Q: The target is 4-hydroxybenzoyl-CoA thioesterase from Actinomycetota: MSYVHTLRVRYGECDMQRVVFNANYFAYCDDAVDTWTRFALADELKKAGTTTDLHAVGFDFMLKTTQLTWHSPVKFGDTLDMKCEVSRWGNSSFDVAINGVVNGDSRFDAVITYVSVDPVTQRPAPIPTIVKEALSQ

The starting nanobody, numbered sequentially along its chain, is: QVQLVESGGGLVQAEGSLRLSCLVSGDYDDDYAKGWYRQAPGKQREFVARIMGDGNTKYADSVRGRFTISKDNSKKTLYLQMGSLQPEDTAVYYCRLLAYREYWGQGTQVTVSS

In silico complex, binder last:
């Protein structure tokens, strides 16, 4: 299943040439995945009395690795669409592929490896079935 | 370099069957998601089926029950078994690997005549 996260690039995210500064691509990807996971698990979170707290459904995750390849710059005022999809399931890790698109033109690709962790111990733990089901839709 | 090459397309009568193959060559993890998409003339490319490394599959509603995706990691090959074909299934079929980025094959034509 793919999820599309959309944002508009703001002045403060850009350098003097009006292109997005490198570090902000990581913040964009983080925002996309954080938003996606809570959207995909919305029903489960609601049953647990929250809209945001993944610990309430027995899940947490940590970023392990990000690989990002720029094809062409994202610029001030662009509407950036980030297509998110799980590209690999491990036992306690998973990869999210993100393609950043402006007006149908691919601007970057990222692959982020996350580790599923037990919210209490903060040690790696198997990915909960409800999470795999929610992000596979 | 990762390369995808589709084969097995052709002309088939309605209610017939075809098996598409996609050879996925290059250095990549077999656990990465693989899938099939199709594009009919004048239409956008649409999802058909995907398979994850653990064998989990998903199908578009329009093909569920008629098409079966599978893979053979030892042969580096992705398959699409298409049954009960209809004229509406006429399209160029593309295989896709979602790994470090998305990779696409060149496509293979499937034409279903009445």
């Amino acid at each position: 299943m793919s999820y599309v996260h959309t944002l508009r690039v703001r002045y403060g995210e850009c350098d003097m040439q009006r292109v997005v500064f490198n570090a902000n691509y990581f913040a964009y990807c983080d925002d996309a995945v954080d938003t996606w996971t809570r959207f995909a698990l919305a029903d489960e979170l609601k049953k647990a009395g929250t809209t945001t707290d993944l610990h309430a459904v027995g899940f947490d995750f940590m970023l392990k690795t990000t690989q990002l390849t720029w094809h062409s710059p994202v610029k001030f005022g662009d509407t950036l669409d980030m297509k998110c999809e799980v590209s690999r399931w491990g036992n306690s890790s998973f990869d999210v592929a993100i393609n950043g698109v402006v007006n149908g033109d691919s601007r970057f690709d990222a692959v982020i490896t996350y580790v599923s962790v037990d919210p209490v111990t903060q040690r790696p733990a198997p990915i909960p079935t409800i999470v795999k089901e929610a992000l596979s839709q | 370099q990762v390369q995808l090459v589709e084969s097995g397309g052709g002309l088939v009568q309605a209610e017939g069957s075809l098996r598409l193959s996609c050879l996925v060559s290059g250095d990549y993890d077999d656990d990465y998601a693989k899938g099939w998409y199709r594009q009919a003339p004048g239409k956008q490319r649409e999802f058909v089926a995907r398979i994850m490394g653990d064998g989990n599959t998903k199908y578009a509603d329009s093909v569920r029950g008629r098409f079966t995706i599978s893979k053979d990691n030892s042969k580096k090959t992705l398959y699409l078994q298409m049954g009960s074909l209809q004229p509406e299934d006429t399209a160029v079929y593309y295989c896709r690997l979602l790994a470090y980025r998305e990779y696409w094959g060149q496509g293979t034509q499937v034409t279903v005549s009445s």

A: All structures and binding effects described here are computed predictions, not laboratory measurements.

Q: Is the D31N/K34M variant going to bind the target worse?

A: Yes, far worse by prediction. In the binder's CDR1, position 31 rests against target R88 either way, and position 34 has no stable contact. Binder Y100 gains packing on target V111, but binder Y32 loses its hydrogen bond to target D95. Removing a negative charge beside R88 may also cost something.

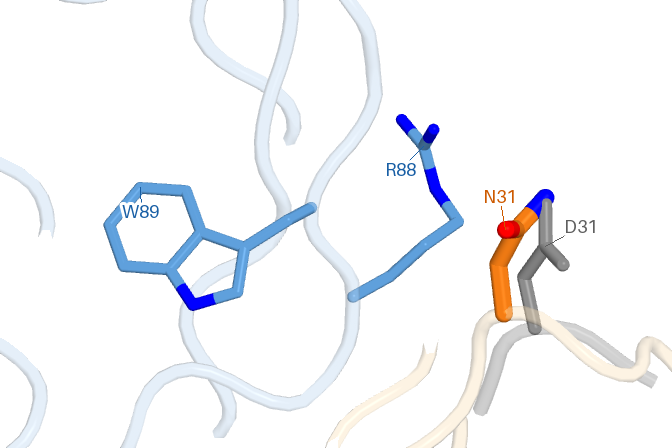
D31N beside target R88 and W89, with the old side chain gray, the new one orange and target residues blue. Only one of the repeated predictions is pictured each time, with dashes for its possible hydrogen bonds; the discussion ignores those that don't recur across predictions.

Q: Would R50H/M52F/R101K hurt how this binder sticks?

A: Yes, it's predicted to hurt badly. In CDR2, the flexible M52 lies against target V86 and W89, whereas phenylalanine keeps only W89. Position 50 remains marginal, lysine at 101 in CDR3 nearly lets go of target D109, and binder Y32 again loses its hydrogen bond.

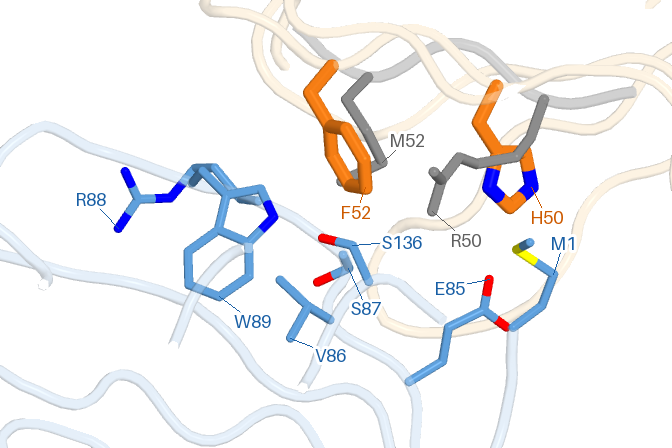
M52F and R50H near target E85, V86, W89 and S136.

Q: Would you expect Y32F/L98S/Y100E to help the binder engage?

A: No, it should hinder engagement severely, and no reliable bound structure emerges. Phenylalanine lacks the hydroxyl that Y32 can offer target D95, and serine is probably too small to replace L98 against target E85, S87 and A97.

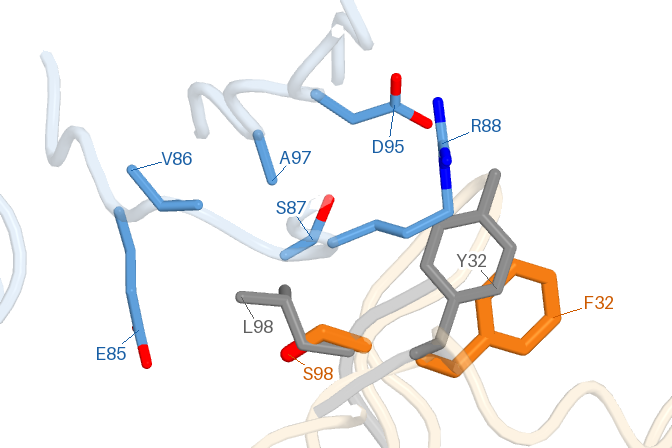
Y32F and L98S overlaid on the starting pose, near target E85, S87, D95 and A97.

Q: Does D31G/Y32I/Y100R lose affinity?

A: Yes, predicted affinity drops steeply. Binder D31 and Y32 both lie against target R88 in the starting design, so replacing them may strip that patch. The variant's placement is too uncertain to confirm this.

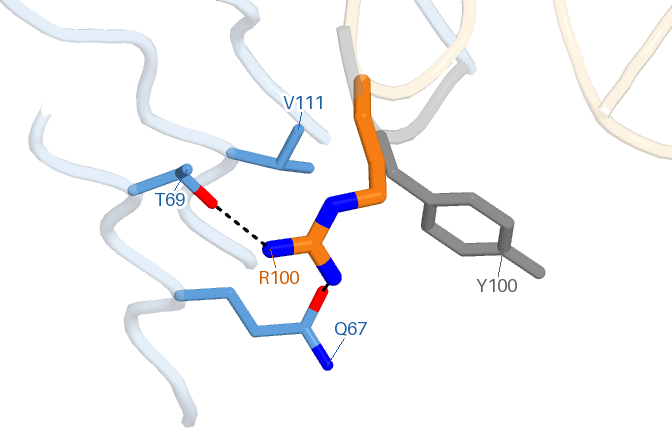
Y100R near target Q67, T69 and V111.

Q: Does D31N/A33L/M52F make it bind better?

A: No, modelled binding is far worse, with no dependable pose. Binder A33 sits against target S87, their backbones hydrogen bonded. Leucine might crowd that close approach, though the other mutations could share the blame.

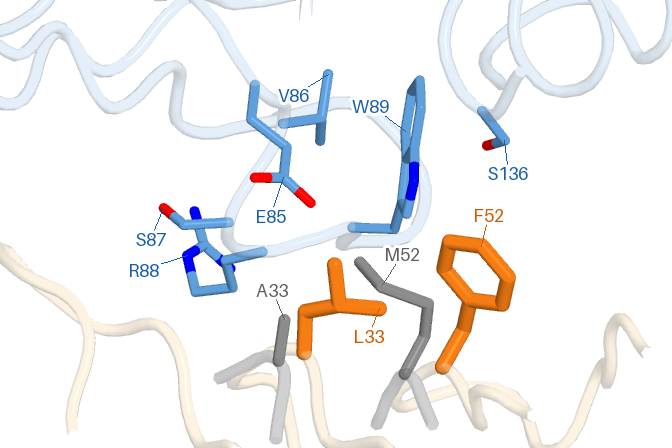
M52F and A33L near target V86, S87 and W89.

Q: Is A33F/K58F going to bind worse?

A: Yes, much worse in the prediction. The new contacts are unclear, but a ring at binder 33 could obstruct the backbone pairing, and phenylalanine cannot reproduce the hydrogen bond from binder K58 to the backbone of target Q137.

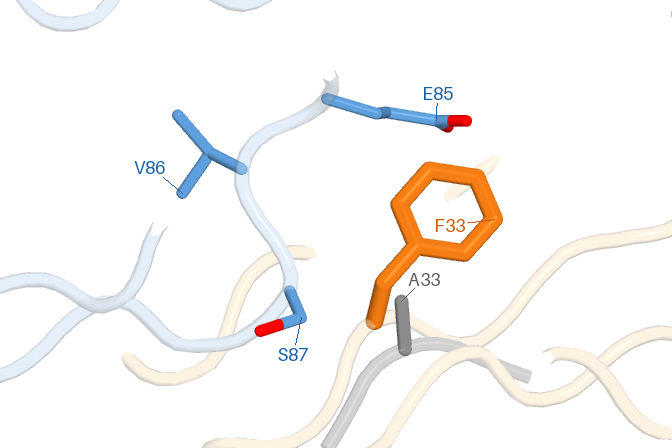
A33F beside target E85, V86 and S87.

Q: Would R50F/L98G/A99V hurt binding?

A: Yes, it's predicted to hurt greatly. Binder R50 and A99 only graze the target, while L98 lies across its strands. Deleting that side chain is a plausible cause, although there is no trustworthy pose to check.

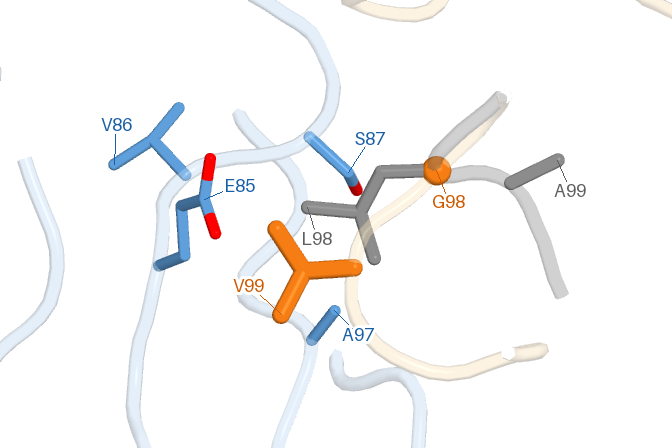
L98G and A99V overlaid on the starting pose, near target E85, S87 and A97.

Q: Would you expect K58H/L98D/R101K to help?

A: No, it should weaken engagement sharply. The binder cannot be placed with confidence, but aspartate at 98 would trade hydrophobic packing for a negative charge beside target E85, which probably repels it.

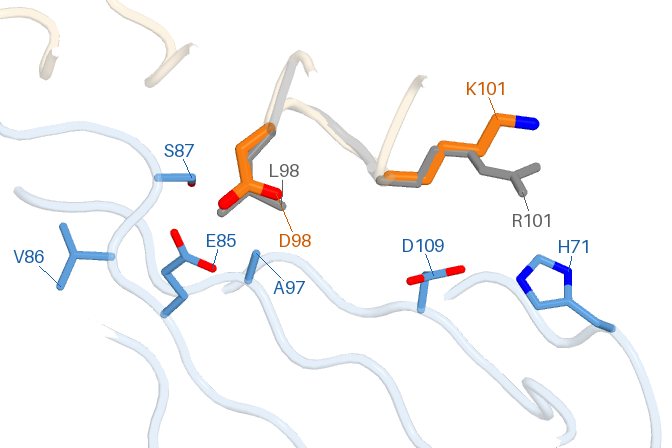
L98D and R101K overlaid on the starting pose, near target E85, A97 and D109.

Q: Does M52Y/K58R/R101G lose affinity?

A: No, it gains predicted affinity and replaces the starting design as the current lead. Binder Y52 keeps target W89 and exchanges V86 for S136. Binder R58 gives up the bond to target Q137 for a salt bridge with E133 and packing on S136, while binder R50 now pairs with target E85. These CDR2 gains may outweigh G101's fading contact with target D109.

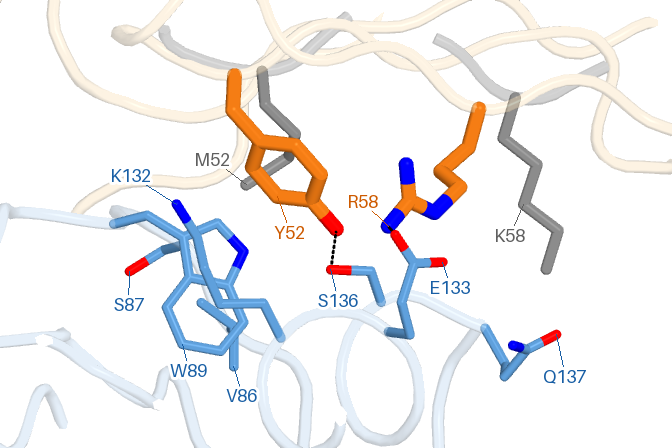
M52Y and K58R among target W89, E133, S136 and Q137.

Q: Does K34M/Y52F/R58K improve on that?

A: No, computed binding is far worse. Binder F52 touches target V86 and W89 but leaves S136, K58 holds nothing steadily, and position 34 still makes no lasting contact. Losing the hold on target E133 and S136 is a likely explanation.

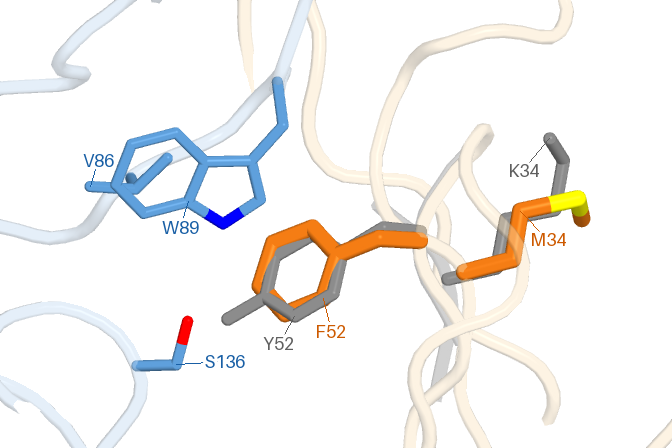
Y52F and K34M, with target V86, W89 and S136.

Q: Is Y100L/G101R going to bind worse?

A: No, it's predicted to bind better and becomes the current lead. Binder L100 keeps target V111 but drops Q67, and the restored R101 settles against target D109. Leucine may suit the hydrophobic valine, and arginine the acidic aspartate. The gain comes despite binder Y32 losing its bond to target D95.

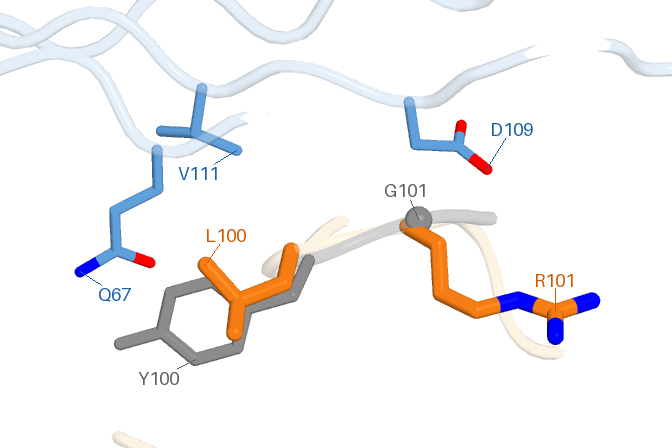
Y100L and G101R beside target Q67, D109 and V111.

Q: Would A33N/D54E hurt how it sticks?

A: Yes, it's predicted to hurt a lot. Binder N33 keeps target S87 and adds hydrogen bonds to E85 and the V86 backbone, and binder R50 and Y52 gain bonds too. However, E54 loses the salt bridge to target K132, and binder Y32 slips off S87. Extra hydrogen bonds may not repay the cost of pulling polar groups out of water.

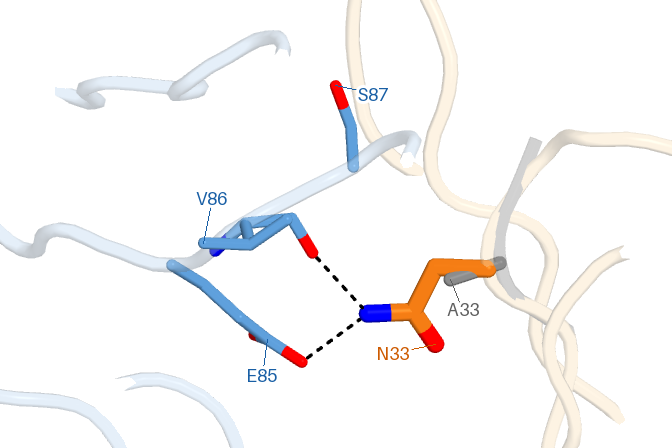
A33N beside target E85, V86 and S87.

Q: Would you expect Y32N/A33N/D54E to help?

A: No, it should hinder engagement, though less severely than A33N/D54E alone. Binder N33 makes the same bonds, and E54 only brushes target K132. N32 trades ring packing on target S87 and R88 for a hydrogen bond to the S87 backbone, which may soften the loss.

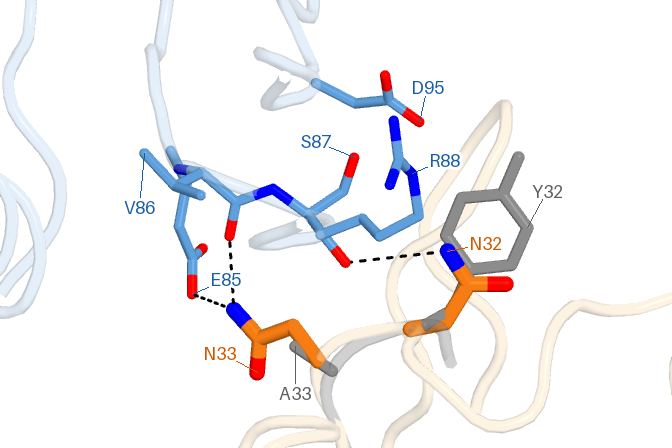
A33N and Y32N near target E85, V86, S87 and R88.

Q: Does D31G/R96M/L100F lose affinity?

A: Yes, a large loss is predicted, and the pose is unresolved. Methionine cannot preserve binder R96's salt bridge with target E85, and glycine removes the side chain resting on target R88. Either could contribute, as could the bulkier F100.

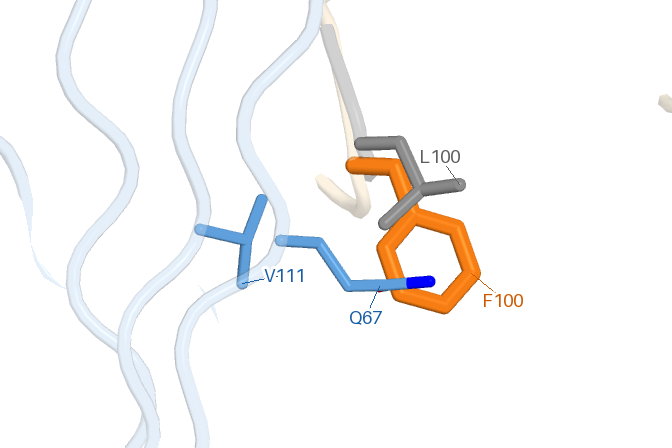
L100F near target Q67 and V111.

Q: Does R50P/R96G/L98Q make it bind better?

A: No, expected binding is far worse, with no credible placement. All the replaced binder residues contact target E85 in the current lead, the arginines by charge and the leucine by packing, so this probably dismantles that cluster.

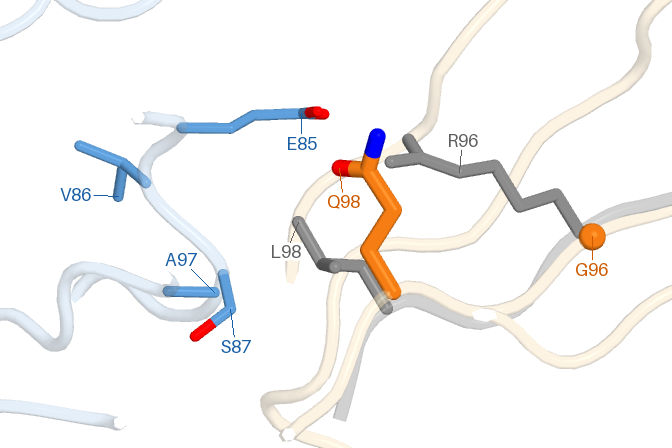
L98Q and R96G overlaid on the current lead's pose, near target E85, S87 and A97.

Q: Is R50Y/R96Y/L100K going to bind worse?

A: Yes, far worse as modelled. The geometry is uncertain, but tyrosines cannot supply the positive charge that target E85 pairs with, and lysine seems a poor partner for target V111.

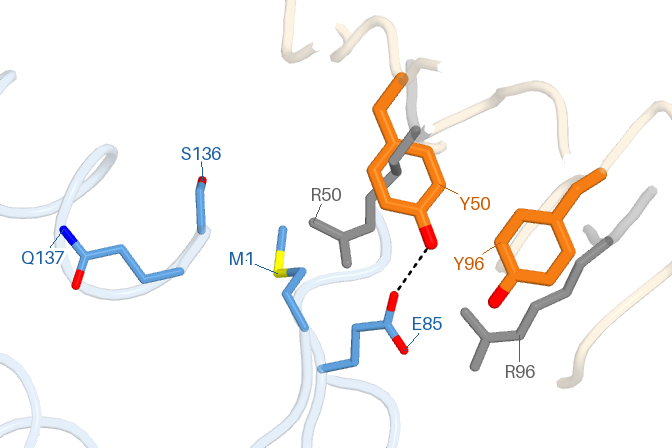
R50Y and R96Y near target M1, E85 and S136.

Q: Would Y32N/D54E/R101G hurt binding?

A: No, it should help, and this design becomes the current lead. The longer E54 keeps the salt bridge with target K132 and also reaches W89. Binder N32 and G101 make only glancing contact, but L100 spreads onto target Q67, D109 and A110, perhaps because glycine frees the loop. Binder R50 loses its bridge to target E85, and L98 leaves target A97. This differs from Y32N/A33N/D54E only at 33 and 101, suggesting that alanine, glycine or both matter there.

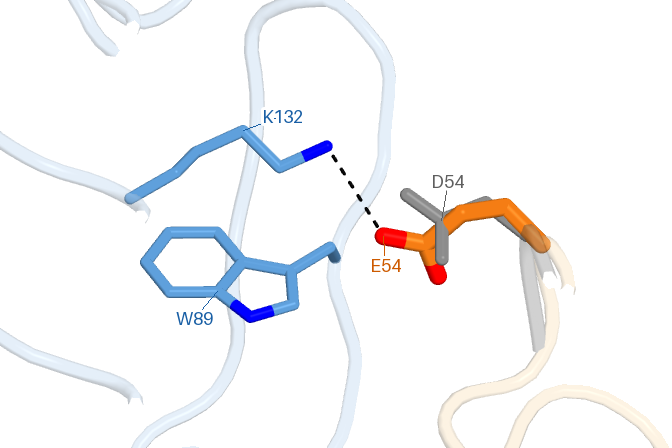
D54E beside target W89 and K132.

Q: Would you expect N32S/N56E/A99M to help?

A: No, it should hinder engagement. Binder E56 forms a salt bridge with target K132 but sits near the like-charged E133, and binder E54 comes off target W89. S32 and M99 hardly touch the target. Repulsion and lost packing may outweigh new bonds from binder Y37 and R50 to target E85.

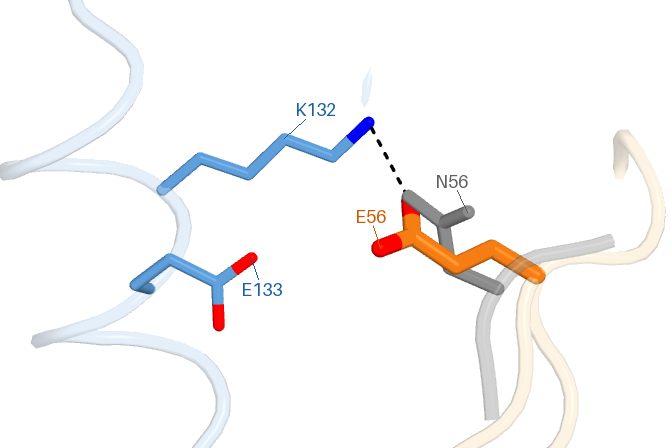
N56E near target K132 and E133.

Q: Which design comes out best overall?

A: It carries Y32N/M52Y/D54E/K58R/Y100L/R101G and is predicted to bind far better than the start: QVQLVESGGGLVQAEGSLRLSCLVSGDYDDDNAKGWYRQAPGKQREFVARIYGEGNTRYADSVRGRFTISKDNSKKTLYLQMGSLQPEDTAVYYCRLLALGEYWGQGTQVTVSS

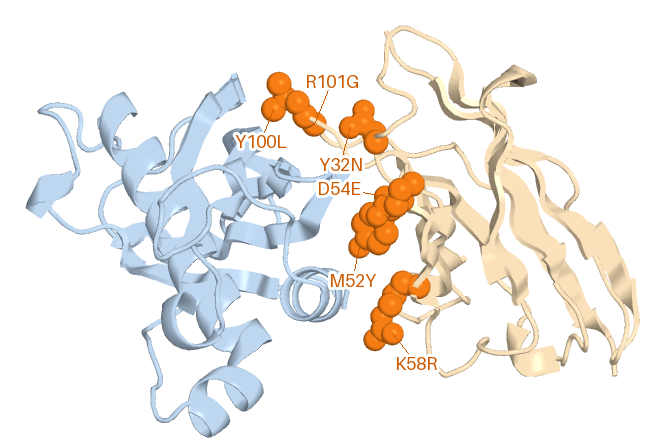
The final complex, with the target pale blue, the binder pale orange and side chains that differ from the start as orange spheres.

Q: What does this target want from a binder?

A: Along the target's strands, the predictions favor a small A33 pairing its backbone with target S87, a positive R96 at target E85, a hydrophobic L98 over E85 and S87, and D31 against target R88. Every design that changes these fares worse, though always with other mutations present.

Around that core, they favor binder Y52 against target W89 and S136, an acid at 54 reaching target K132, and leucine at 100 on target V111, with glycine next to it in the best design. Binder R50 bonds to the target's S136 backbone. Binder R58 arrives with an improvement, but its salt bridge is absent from the final interface, so its role is less certain.

The predictions argue against larger side chains at binder 33, small or polar ones at 98, removing the arginines near target E85, and adding an acid close to target E133.